Interviewer: A methionine juts from a helix, close to acidic residues, at this site on the target, a Halobacterial output domain-containing protein from Natrialbaceae.

The target sequence is: MTESDRYDAWCLSKRIVKEVADLEGKDPAELPPLYEAIDAEALEMIFTRTEGGTMRTGKIDFLYAGHVVTIEYEDEPVIRIEQ

The starting 82-residue minibinder is: PPYFYFNFAGNPFAPVMALLIALASGVPLSKKEVRRIKRKIKKKFKKLSKKERKKVKKKVRKLIKDQPEEDKKYALEILEEV

Co-folded model of the target and the binder:
Amino acid sequence: MTESDRYDAWCLSKRIVKEVADLEGKDPAELPPLYEAIDAEALEMIFTRTEGGTMRTGKIDFLYAGHVVTIEYEDEPVIRIEQ
Amino acid sequence: PPYFYFNFAGNPFAPVMALLIALASGVPLSKKEVRRIKRKIKKKFKKLSKKERKKVKKKVRKLIKDQPEEDKKYALEILEEV
């Protein structure tokens, strides 16, 4: 993954949907649209570098397709899914 | 460095709240990008009752309280408009 792909909202959205679909044994197309649960562009913006270059770290929990999804930002986004 | 935590599990307003927090995050945005994000926020607020709008605005103001004033300018502007 290149540096430019790290904060790509499309890539993060695709990863979240795929991981939840895998957990449920479904095709990603069978899941509700992610934008109804959270805005992926907003996720990218919250943890983007500030003016002055400081990298933000932190996490966001949200409900998607009946699962609590955690996105944790340190060096790169890590997705975790609870039942 | 500061560690941020936003828990939106069980929060039905997560999409609009995340957009507002993002708008207050200090990320450099063009005027065109700000207008686009504000339009998204307005669209989501149109689906809320007056009571729900009040609740969301109160929670967002609390969540962005400690952000620098210059970073939250556009978020505060849109909160007054909706």

Designer: Every structure and every effect on binding here is a computed prediction, not a measurement.

Interviewer: Is predicted binding gained or reduced with the binder edit F6Y?

Designer: Gained. This strand position pairs its backbone with target K59 and D61 and rests against I60. Tyrosine keeps all that and adds a hydrogen bond to target R56, plausibly through its hydroxyl. This mutant becomes the running best.

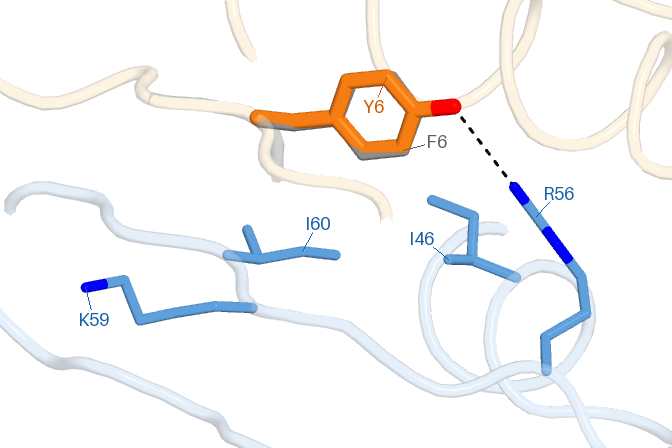
F6Y, with the old side chain gray, the new one orange, and target I46, R56, K59 and I60 blue. Only one of the repeated predictions is pictured each time, with dashes for its possible hydrogen bonds; some don't hold up in repeat predictions, and the text doesn't count them.

Interviewer: Tell me whether adding F4Y+Y5H gains or loses affinity.

Designer: It gains predicted affinity, and both strand edits carry forward. Y4 gives up much of its packing but hydrogen-bonds to target R56, while H5 retains a hydrogen bond to target D61. Binder Y6 now nestles against target I46 and F47. Neither edit can take sole credit.

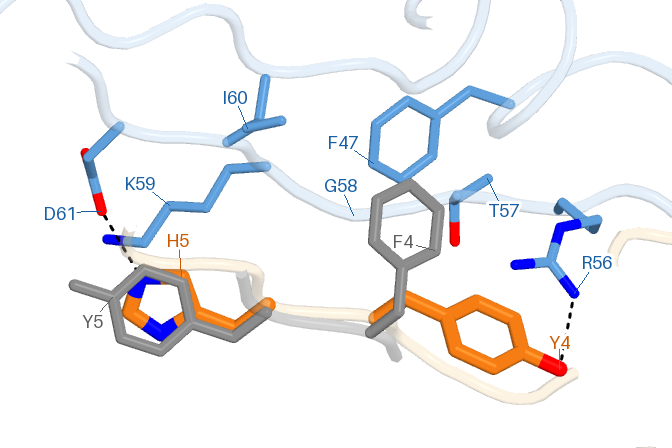
F4Y+Y5H beside target F47, R56, K59 and D61.

Interviewer: Is L29M+E33R+K44R an upgrade?

Designer: Yes, a predicted upgrade, and the new running best. Loop residue M29 touches target M45, as leucine does. On the second helix, E33R trades a salt bridge with target R6 for bridges to E41 and E44, plus packing against M45. K44R turns a glancing contact with target Y35 into a hydrogen bond to its backbone. Positive charge probably suits this acidic patch, though the edits aren't separated.

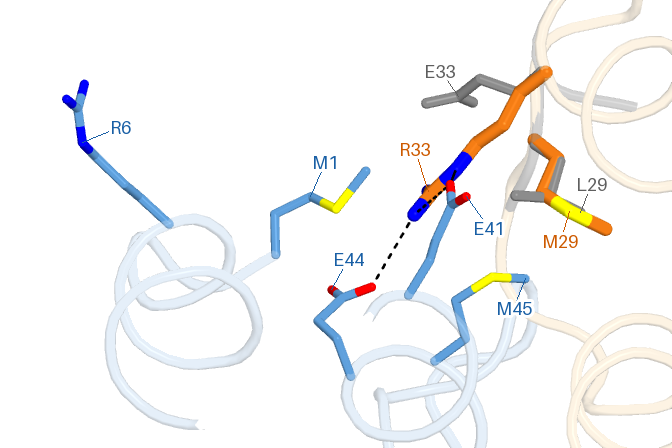
L29M+E33R with target R6, E41, E44 and M45.

Interviewer: Does K43R+Q67H favour binding or disfavour it?

Designer: The prediction disfavours it, so the running best stands. Neither side chain at helix position 43 steadily reaches the target, and loop position 67 stops grazing target R56. Binder G26 loses its backbone hydrogen bond to target E51, for no evident reason.

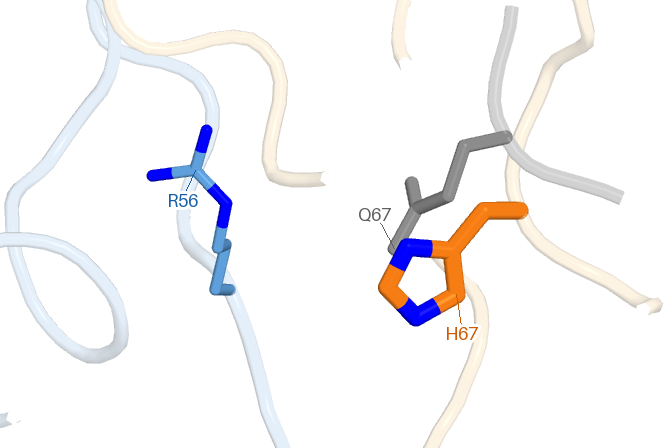
Q67H with target R56.

Interviewer: Does N7S+V27M+K40G hurt binding?

Designer: Yes, predicted binding suffers badly. In the running best, strand residue N7 meets target D61, loop residue V27 meets target M45 and T48, and helix residue K40 bridges to target D39 and E41. The mutant can't be placed reliably. Glycine may cost both charge pairing and helix stability, but any of the edits could be responsible.

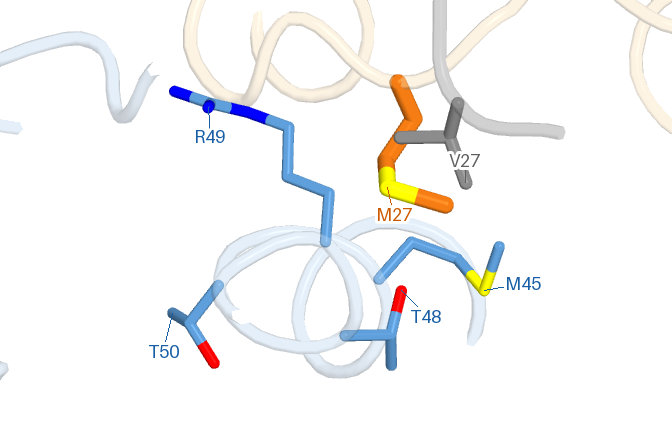
V27M with target M45, T48, R49 and T50.

Interviewer: Could K40F give the binder a tighter hold?

Designer: No, the modelled hold is looser. Phenylalanine forfeits the salt bridges to target D39 and E41 and finds no lasting replacement. Binder R33's bridge to target E44 also goes. This spot appears to want positive charge.

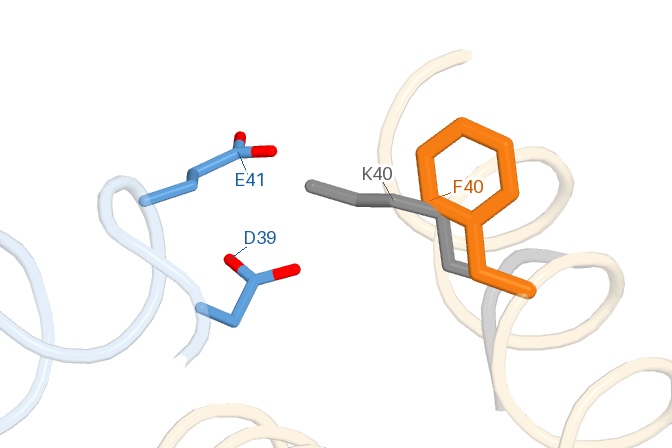
K40F with target D39 and E41.

Interviewer: Is binding gained or reduced with P1G+M17I+Q67H?

Designer: Reduced, by prediction. The binder's first residue stops brushing target M55 and T57, position 67 drifts from target R56, and helix position 17 has no stable partner either way. Binder G26 again lets go of target E51. These peripheral changes offer little explanation.

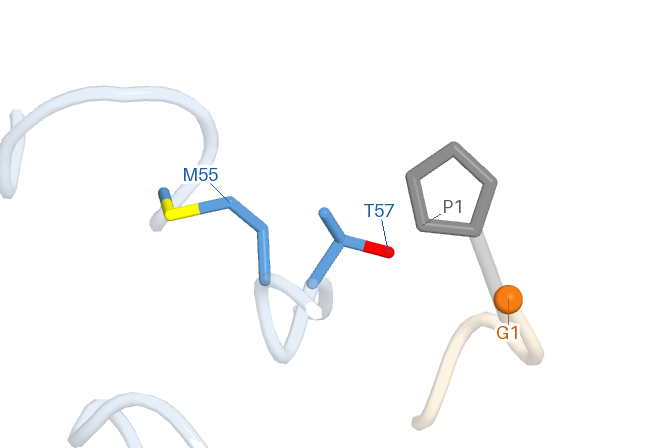
P1G with target M55 and T57.

Interviewer: Does the Y3N+F8L mutant gain or lose affinity?

Designer: It loses predicted affinity. On the strand, Y3N exchanges packing against target T57 and G58 for a hydrogen bond to T57. In the following loop, F8L keeps target I60 but loses I38 and F62. Leucine may underfill that hydrophobic pocket, though losing either ring could matter.

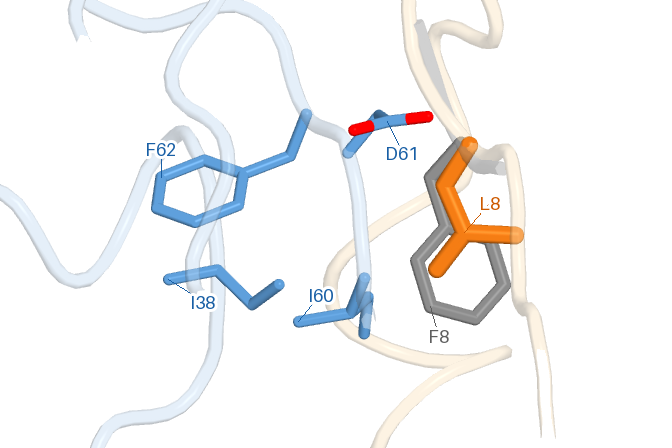
F8L with target I38, I60, D61 and F62.

Interviewer: Is A18V+A22S an upgrade?

Designer: No, a predicted downgrade. On the first helix, V18 keeps target I38 and adds A42, while S22 still meets target A42 and M45. However, binder P15, R33 and I37 lose their contacts with target I38, E44 and E41, respectively. Extra bulk or polarity may disturb the close fit between helices.

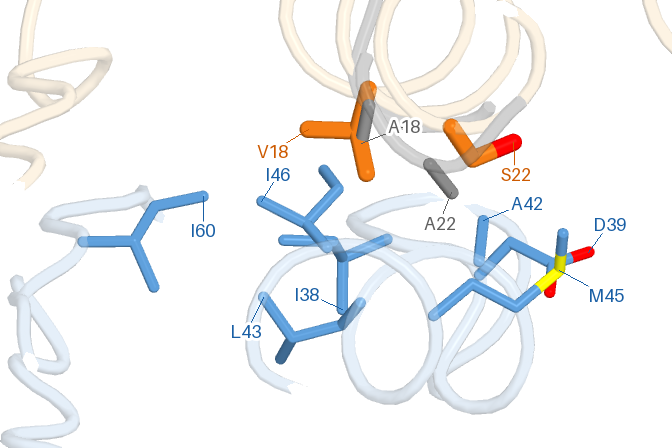
A18V+A22S with target I38, A42, M45 and I46.

Interviewer: Does Y6F+V27F+Q67H favour binding or disfavour it?

Designer: Disfavours it, as computed. Positions 6 and 27 keep their partners, while position 67 loses its faint touch on target R56. Binder G26 parts from target E51, and binder R33 from target M45. The cause is unclear, since Y6's hydrogen bond to target R56 is already absent in the running best.

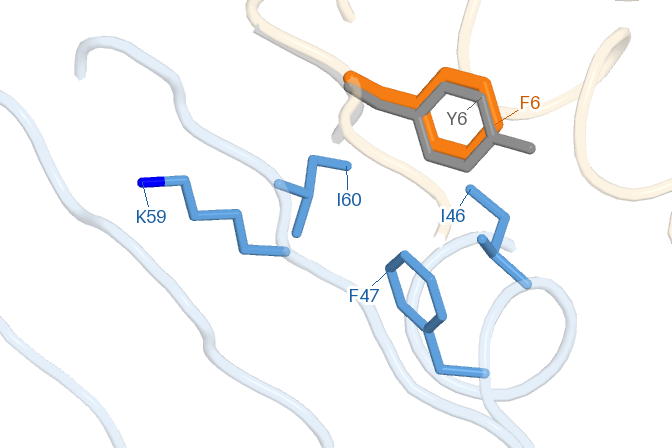
Y6F with target I46, F47, K59 and I60.

Interviewer: Does Y4N hurt binding?

Designer: Yes, the predicted damage is large. Backbone pairing with target T57 and K59 survives, but the ring's packing against F47 and R56 in the running best disappears. Binder Y6 also loses target F47, and binder G26 and P28 lose target E51. The ring seems to anchor this whole corner.

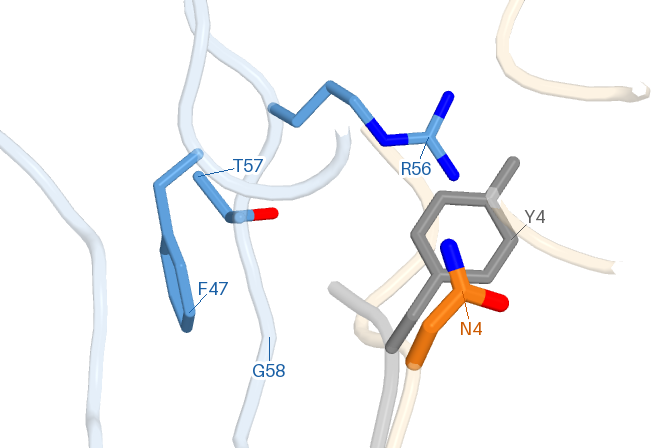
Y4N with target F47, R56, T57 and G58.

Interviewer: Could H5N+Y6F tighten the hold?

Designer: No, a looser hold is expected. N5 stays against target K59 but lacks histidine's hydrogen bond to D61. F6 keeps target I60 but loses I46 and F47, and binder G26 releases target E51. Either edit could contribute, and the result fits the earlier preference for Y6.

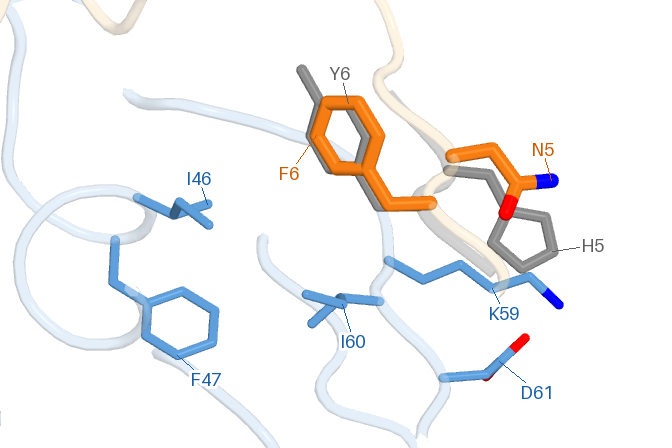
H5N+Y6F with target I46, F47, K59, I60 and D61.

Interviewer: Is binding gained or reduced with Y3Q+Y6R+A14L?

Designer: Sharply reduced in the prediction, with no trustworthy arrangement of the complex. In the running best, Y3 lies against target T57 and G58, Y6 among target I46, F47 and I60, and helix residue A14 just reaches target A37. Burying arginine among hydrophobic residues is a plausible cause, but it isn't isolated.

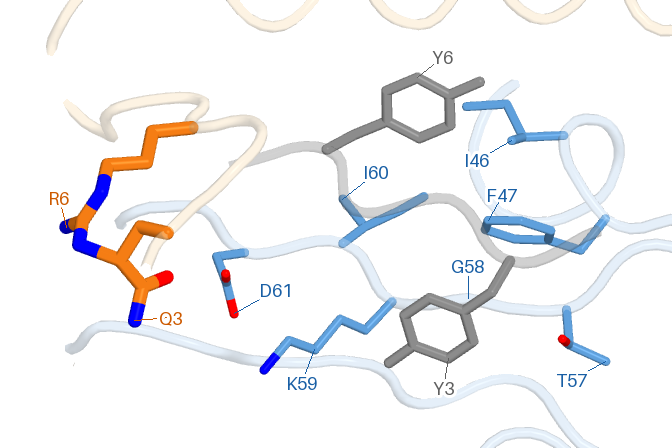
Y3Q+Y6R laid onto the earlier design's pose, with target I46, F47, T57 and I60.

Interviewer: Tell me whether P15Y+G26E gains or loses affinity.

Designer: It loses a great deal of predicted affinity. On the first helix, P15Y gives up target A37, keeps I38, and adds Y35 and a hydrogen bond to D39. In the loop, G26E loses the backbone bond to target E51 and only skims T50, T54 and R56. Glycine may permit a loop shape that glutamate resists, though either edit could be at fault.

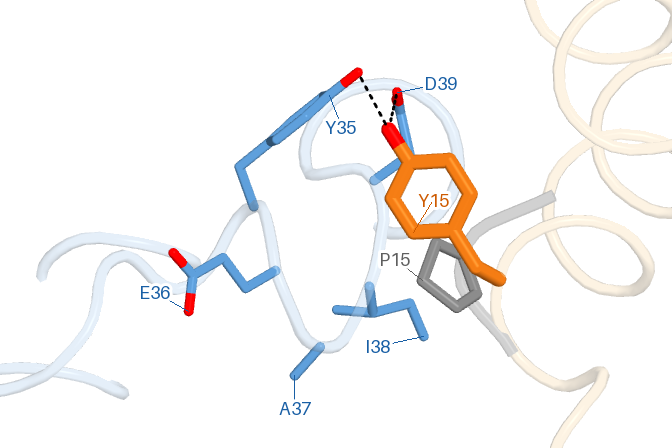
P15Y with target Y35, A37, I38 and D39.

Interviewer: Is I21Y+P28H an upgrade?

Designer: No, a steep predicted downgrade. Helix position 21 still contacts target I46, while loop position 28 keeps target E51 but loses T50. Binder R36 also comes near target R6, a like charge. A bulkier ring or a looser loop might shift the fit.

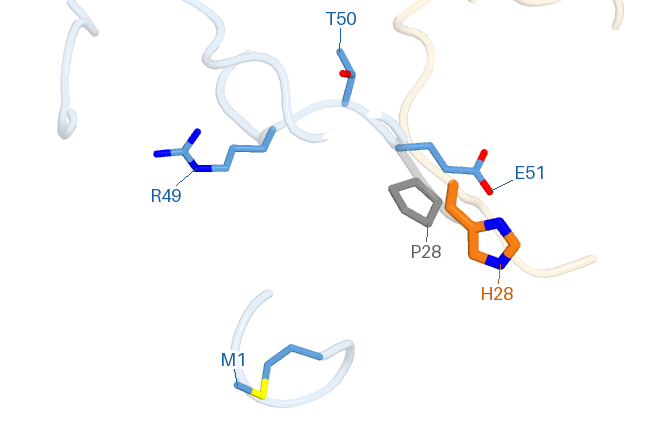
P28H with target R49, T50 and E51.

Interviewer: Does A22K favour binding or disfavour it?

Designer: The prediction strongly disfavours it. Alanine tucks against target A42 and M45. Lysine gains salt bridges to target D39 and E41 but leaves M45. Meanwhile, binder R33 loses target E44 and M45, and binder I37 loses target E41. The long side chain probably crowds out the second helix, outweighing its new bridges.

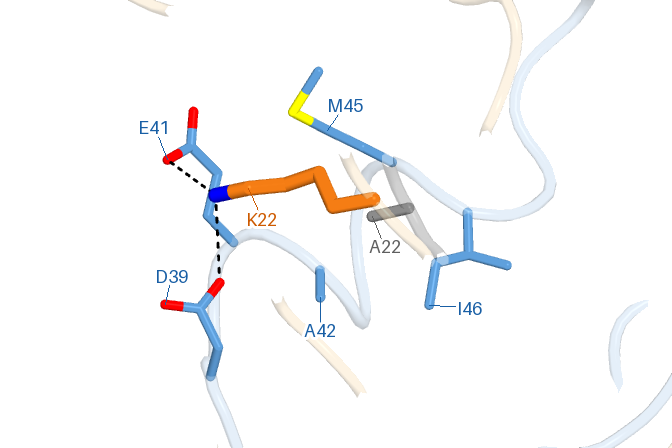
A22K with target D39, E41, A42 and M45.

Interviewer: Which design comes out best overall?

Designer: The one carrying F4Y+Y5H+F6Y+L29M+E33R+K44R. Its predicted binding is far better than the start's, and its interface is confidently modelled.

Its sequence is: PPYYHYNFAGNPFAPVMALLIALASGVPMSKKRVRRIKRKIKKRFKKLSKKERKKVKKKVRKLIKDQPEEDKKYALEILEEV

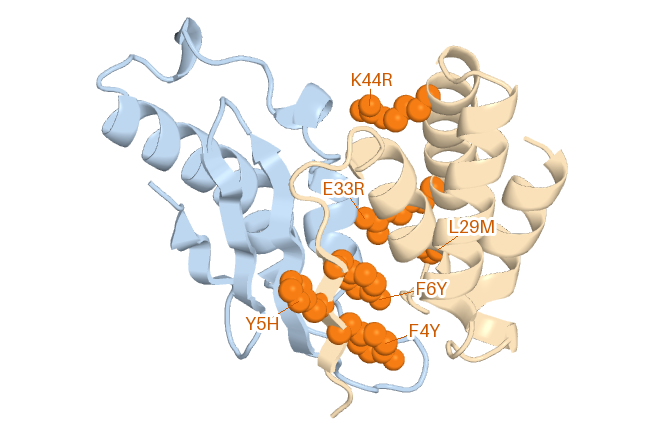
The whole final complex, with the target pale blue, the binder pale orange, and side chains that differ from the start as orange spheres.

Interviewer: What does this target want from a binder?

Designer: The predictions favour a strand paired with target T57, K59 and D61, presenting rings to the hydrophobic patch alongside. Single edits support tyrosine at binder positions 4 and 6. Combined edits suggest keeping H5 for target D61 and F8 for target I38, I60 and F62.

They also favour small residues at binder positions 18 and especially 22, facing the target helix, and a loop with G26, V27, P28 and M29 lying along target M45 to E51. On the second helix they favour positive charge facing target D39, E41 and E44, most clearly K40, accompanied by R33 and R36.

They argue against removing the ring at position 4 or the charge at 40, against lysine at 22, and, less certainly, against burying charge at 6 or reshaping the loop. A new salt bridge or hydrogen bond need not improve predicted binding if the surrounding fit suffers.